Engineer: The target is a P27 family phage terminase small subunit from Bacillaceae: MKAPEHFDETAIRYFDYVVEELEKIGKLDPTNQIIIERLSFNLATIEACERELFQDGYTVMGPHGKKEHPSVSTAMKSQAKIIESFKLLGLDAAQRFKEEQAKPEDVSDDPLLKLLGRV

The starting design is a 64-residue minibinder: MNLEALKEELEKLIGFYKKYKKYLKEAKENGDPSEDIYMLAKIAAFIDELIELTELFIEEEKAN

In silico complex, binder last:
């Protein structure tokens, strides 16, 4: 299964990653290529938006105070489409792409991941 | 995908999450317009969702 020719390097990387993960769990189906393309494109879009947002912040200063950075709306739409695509591919039931069981080892011992649980 | 790059992204997201949660708290205390409070709450909630997505990619990368 090949990414569209118009995909940039980042979108191709996400496409190949998603195809590989679906193949590992036995859920790669050629009829889902458009859904895989949508997922991969939106992952690349969020990554591009994040680069701008990390540089500029999530708000910008307008003439009358802070307002939302233009990339926030784009990233929010892409995130919603990512979640939808996960469900359409049957990935919501396997939230942990690589693990089917309760954690045999506690990967949540990572201090950064524990910090996320508080915020 | 690079695990260190994902962890650096996650640290930045957490930093921004805390920043916008603080702005939200201050906006409520200062009686800022409802539109500004809604904007800040939406941004903070969105960053939290990005944190969860980034955690998923980090867990996937550790398994590979």

How does it sit?

Analyst: Every structure here, like every gain, loss or tie, is a computational estimate rather than a measurement. The binder's first helix lies against target F54 and Y58. Its second runs from the target's strands, around T59 and E68, across a helical face toward target F86 and Y17.

Engineer: What does M1F/L13V do to the binder?

Analyst: M1, in the N-terminal loop, rests on target Y14 and Y17, and first-helix L13 on target F54. The variant underperforms in silico, with no reliable placement. Valine may fall short of F54, but either change could be responsible.

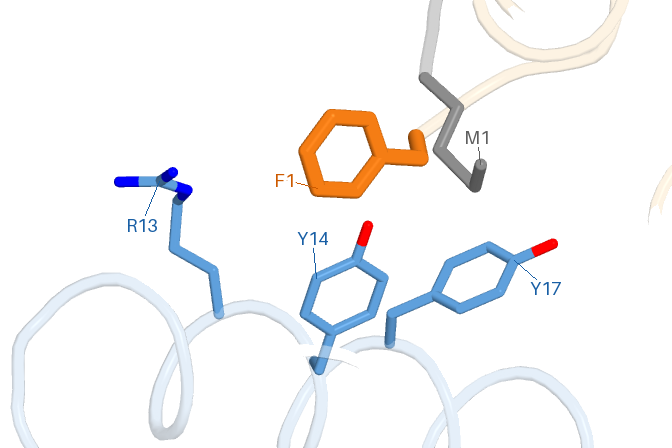
M1F near target R13, Y14 and Y17, with the old side chain gray, the new one orange and target residues blue. In every panel, a dashed line is a polar contact in that particular model; the text follows the consensus of the predictions, so the two can differ.

Engineer: And F46E/N64H?

Analyst: Second-helix F46 nestles among target Y58, A75, M76 and Q79, while terminal N64 grazes target E21 and K24. The pair is expected to hurt, and the pose becomes uncertain. Burying a carboxylate in place of a ring is a plausible cost, though not isolated here.

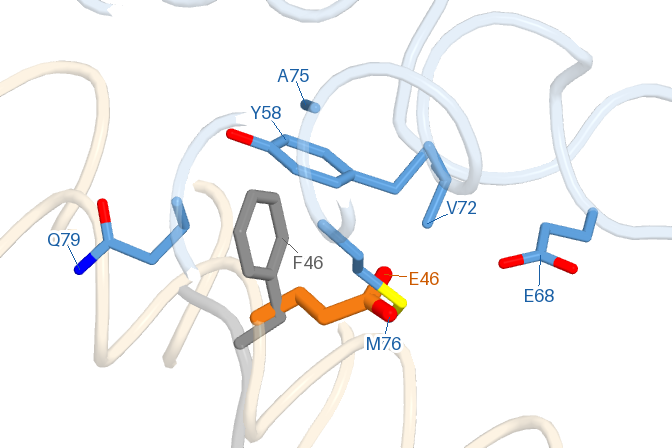
F46E laid onto the parent's pose, with target Y58, M76 and Q79.

Engineer: What about A63Y?

Analyst: A63, ending the second helix, has no consistent target partner. Tyrosine comes out behind in the prediction. No dependable pose emerges, and the contacts don't explain why.

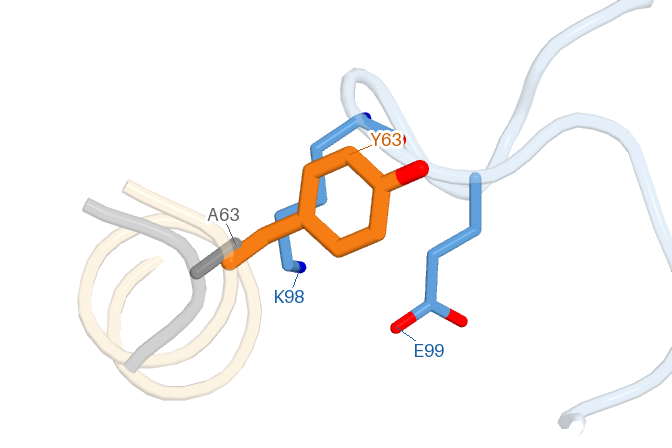
A63Y overlaid on the parent's pose, near target K98 and E99.

Engineer: How does I47L fare?

Analyst: Second-helix I47 leans on target Y58. The change is computed to be unfavorable, leaving the docking unresolved. Leucine is just as large but branches differently, so shape probably matters against this ring.

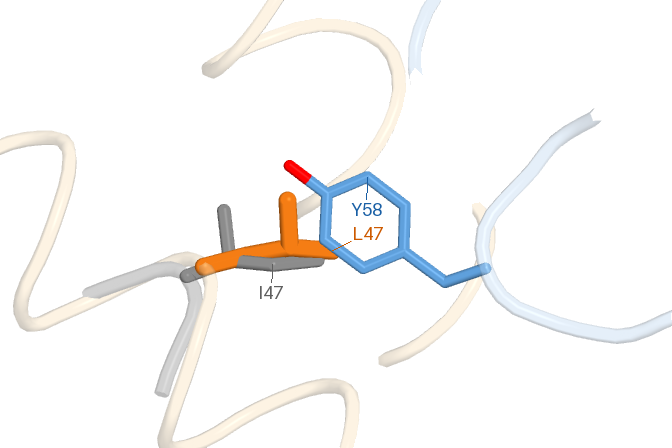
I47L placed on the parent's pose, beside target Y58.

Engineer: What happens with E9L?

Analyst: First-helix E9 touches target F54 and sits near the like charge of target E50. Leucine underperforms in silico and yields no trustworthy pose. Removing the repulsion is apparently not enough; the site may prefer a polar tip.

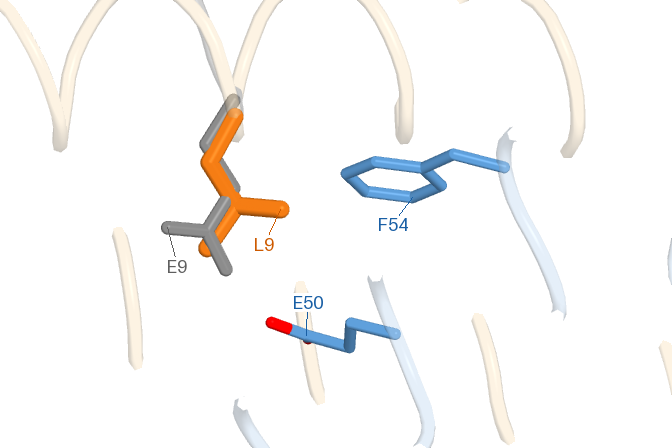
E9L on the parent's pose, with target E50 and F54.

Engineer: And L50R?

Analyst: Binder L50, midway along the second helix, contacts target I46 and E50. Arginine comes out far ahead in the prediction and enters the parent sequence. It lies against target I46 and Q79, forms a salt bridge with E50 and hydrogen-bonds to Q79. The pose shifts, and binder F57 reaches target F86. Arginine's stem likely preserves the packing while its charged tip satisfies the polar neighbors.

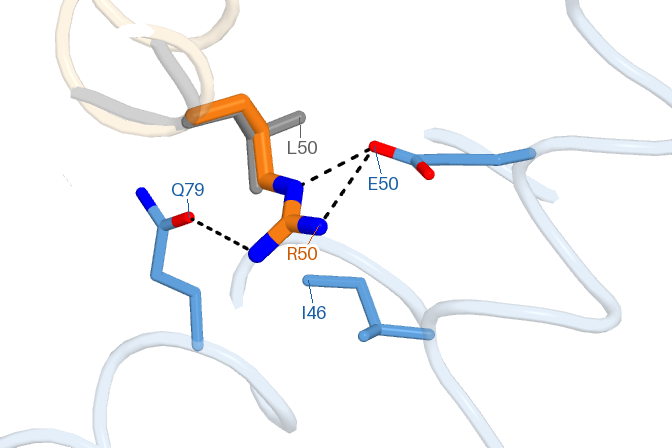
L50R with target I46, E50 and Q79, the old binder laid onto the new pose.

Engineer: What does F16G do?

Analyst: First-helix F16 sits against target F54 and Y58. Glycine is expected to hurt badly, and the binder has no clear placement. It removes the aromatic contact and probably loosens the helix too.

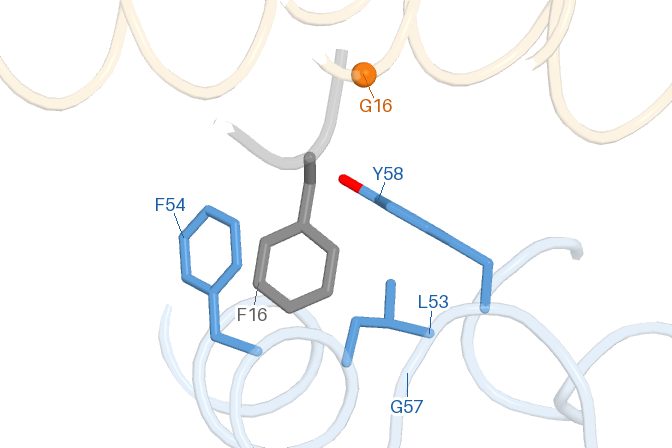
F16G beside target L53, F54, G57 and Y58.

Engineer: How about E9K/L53M?

Analyst: E9 is the acid near target E50 and F54, and second-helix L53 touches target F86. This variant outperforms the parent sequence in silico and replaces it. K9 keeps the F54 contact and pairs with target E50, while M53 spans target Q79, I82 and F86. Binder Y20 loses a hydrogen bond to target T59, and binder F46 leaves target Y58. Charge matching and methionine's flexible reach may both contribute.

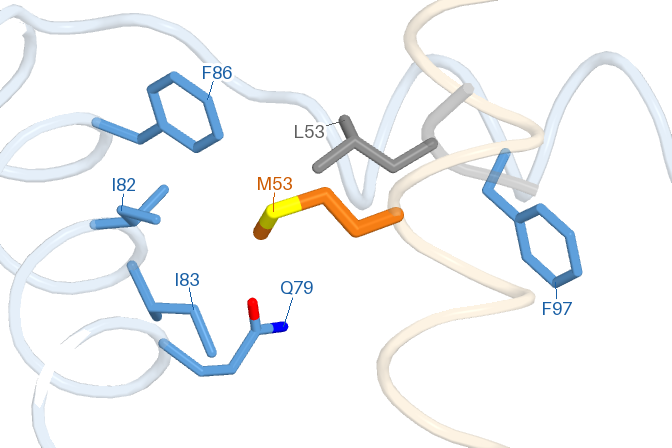
L53M among target Q79, I82 and F86.

Engineer: And M1P/N64R?

Analyst: M1 rests on target Y14 and Y17, and N64 now hydrogen-bonds to target E21 and K24. The prediction is about level, so the parent sequence stays. In a shifted pose, proline touches both tyrosines, while arginine sits near the positive K24. The ends seem to tolerate some variation.

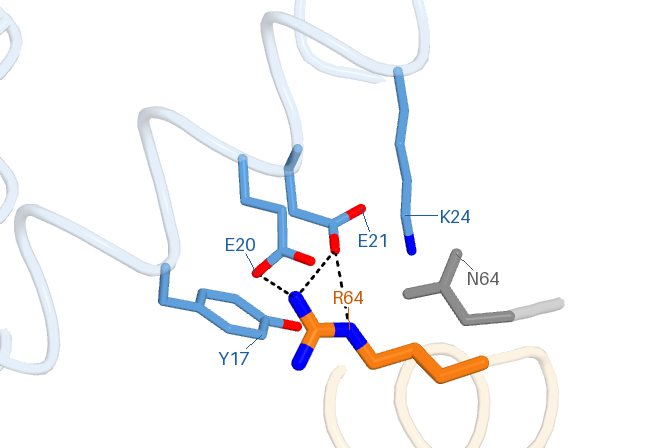
N64R near target Y17, E20, E21 and K24.

Engineer: What about M39Y/M53N?

Analyst: Second-helix M39 lies across target strand residues T59, K66, K67 and E68, and M53 covers target Q79, I82 and F86. The pair is computed to be strongly unfavorable. Y39 only brushes target E68, and N53 target Q79, although binder Y20 regains its bond to target T59. Lost packing at both sites is the likely cause.

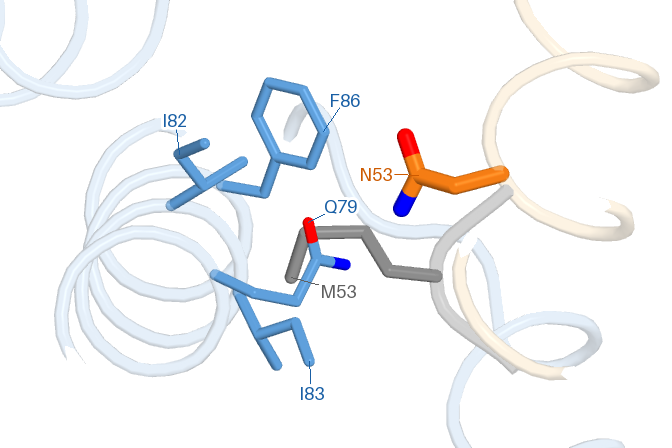
M53N with target Q79, I82, I83 and F86.

Engineer: How does M53L/E61D compare?

Analyst: M53 covers that same patch, while second-helix E61 hydrogen-bonds to target Y17 near target E21. The variant comes out behind in the prediction. L53 merely skims the patch, and D61 has no steady partner. Binder F57 loses target Y17, though binder E52 gains a hydrogen bond to target Q101. Both replacements may lack the necessary reach.

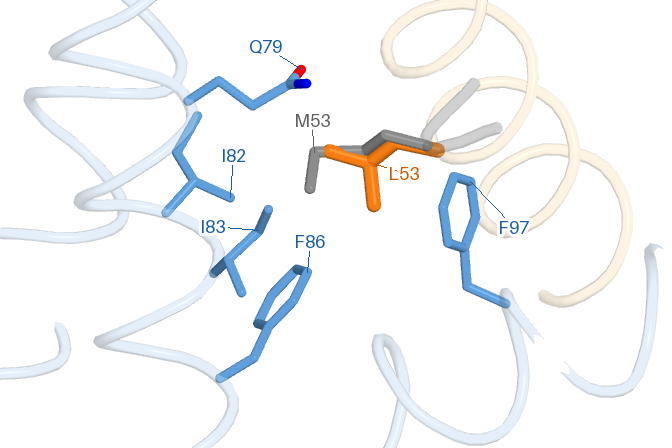
M53L beside target Q79, I82, F86 and F97.

Engineer: And L56F/N64R?

Analyst: Second-helix L56 contacts target A93 and F97, and N64 bonds to target E21 and K24. The computed effect is roughly neutral, and neither change is kept. F56 meets target Q95 instead, while R64 forms a salt bridge with target E20 but remains near K24. Gains and losses may cancel.

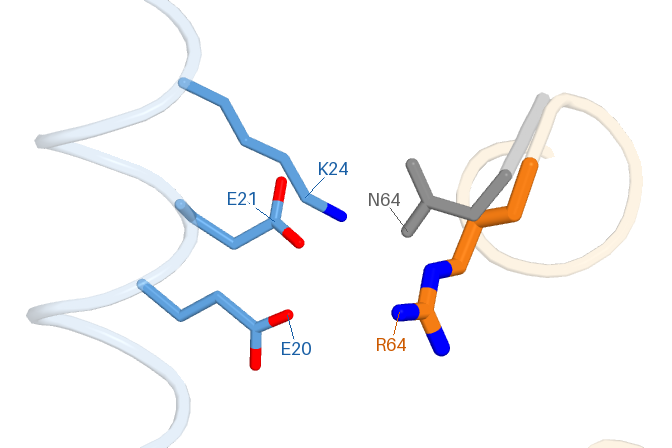
N64R with target E20, E21 and K24.

Engineer: What does I51K/E59G do?

Analyst: On the second helix, I51 lies against target R118 and E59 grazes target R96. The variant underperforms heavily in silico, without a credible pose. Lysine could repel R118, and glycine could weaken the helix, but their shares are unknown.

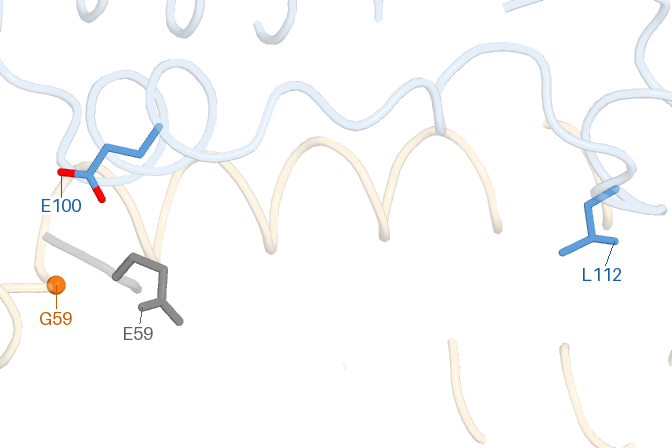
E59G near target E100 and L112.

Engineer: How about I47F/E61V?

Analyst: I47 touches target Y58, and E61 bonds to target Y17. Together the changes are expected to hurt greatly, and the placement is uncertain. Phenylalanine may crowd Y58, while valine's side chain cannot make the hydrogen bond.

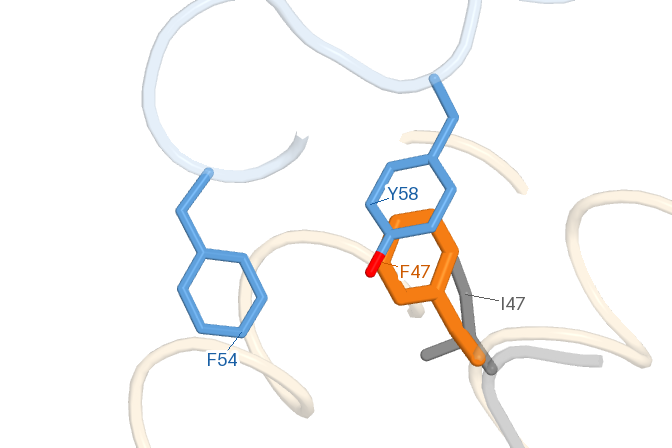
I47F laid onto the parent's pose, with target F54 and Y58.

Engineer: And E52D/E60S?

Analyst: Both are on the second helix, where E52 brushes target R118 and E60 presses against the like-charged target E21. This is about a tie in silico, so the parent sequence stands. D52 contacts target F97 and S60 hydrogen-bonds to E21, but binder F57 loses target F86, possibly offsetting the relief from repulsion.

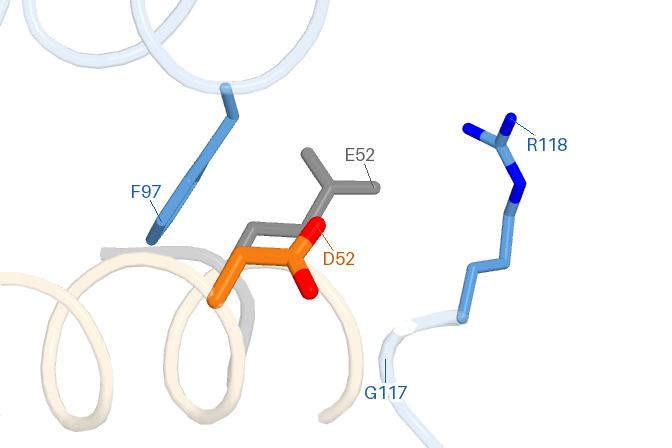
E52D near target F97, G117 and R118.

Engineer: What happens with R50L?

Analyst: R50 engages target I46, E50 and Q79. Restoring leucine comes out far behind in the prediction. It hardly reaches those residues, and the pose shifts. Binder K9, F16 and Y20 gain contacts, but M53 loses target I82 and F86, and binder F57 also leaves F86. Arginine thus seems to position the second helix for its neighbors.

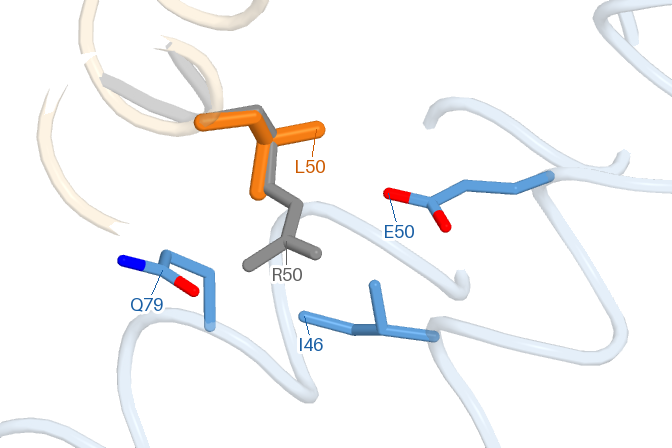
R50L with target I46, E50 and Q79, the old binder overlaid on the new pose.

Engineer: Which design is best overall?

Analyst: The one carrying E9K/L50R/L53M, which far outperforms the start in silico and has a confidently predicted interface: MNLEALKEKLEKLIGFYKKYKKYLKEAKENGDPSEDIYMLAKIAAFIDERIEMTELFIEEEKAN

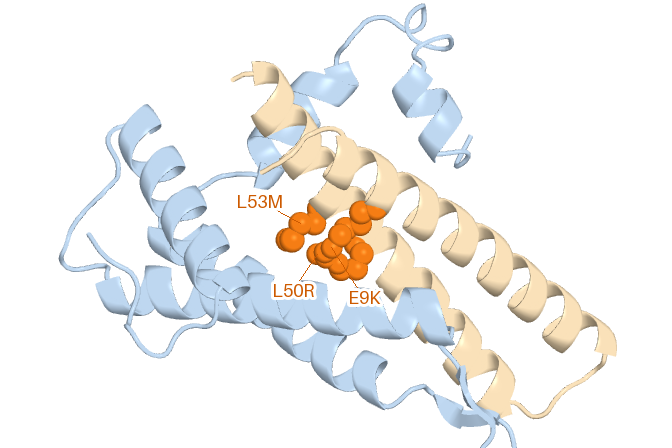
The whole complex, with the target pale blue, the binder pale orange and the E9K/L50R/L53M side chains as orange spheres.

Engineer: So what does this target want from a binder?

Analyst: Most clearly, the predictions favor arginine at binder position 50, facing target E50 and Q79. They also favor lysine at 9, near the same acid, together with methionine at 53, reaching target I82 and F86. Around target F54 and Y58, they prefer the binder's aromatic F16 and beta-branched I47. Binder L13, M39, F46, I51 and E61 look worth keeping, though that evidence comes from paired changes.

The predictions argue against glycine within the helices, shorter side chains at packing sites, and charges without a complementary partner. Binder positions 52, 56, 60 and 64 appear more forgiving, but their variants bring no computed gain.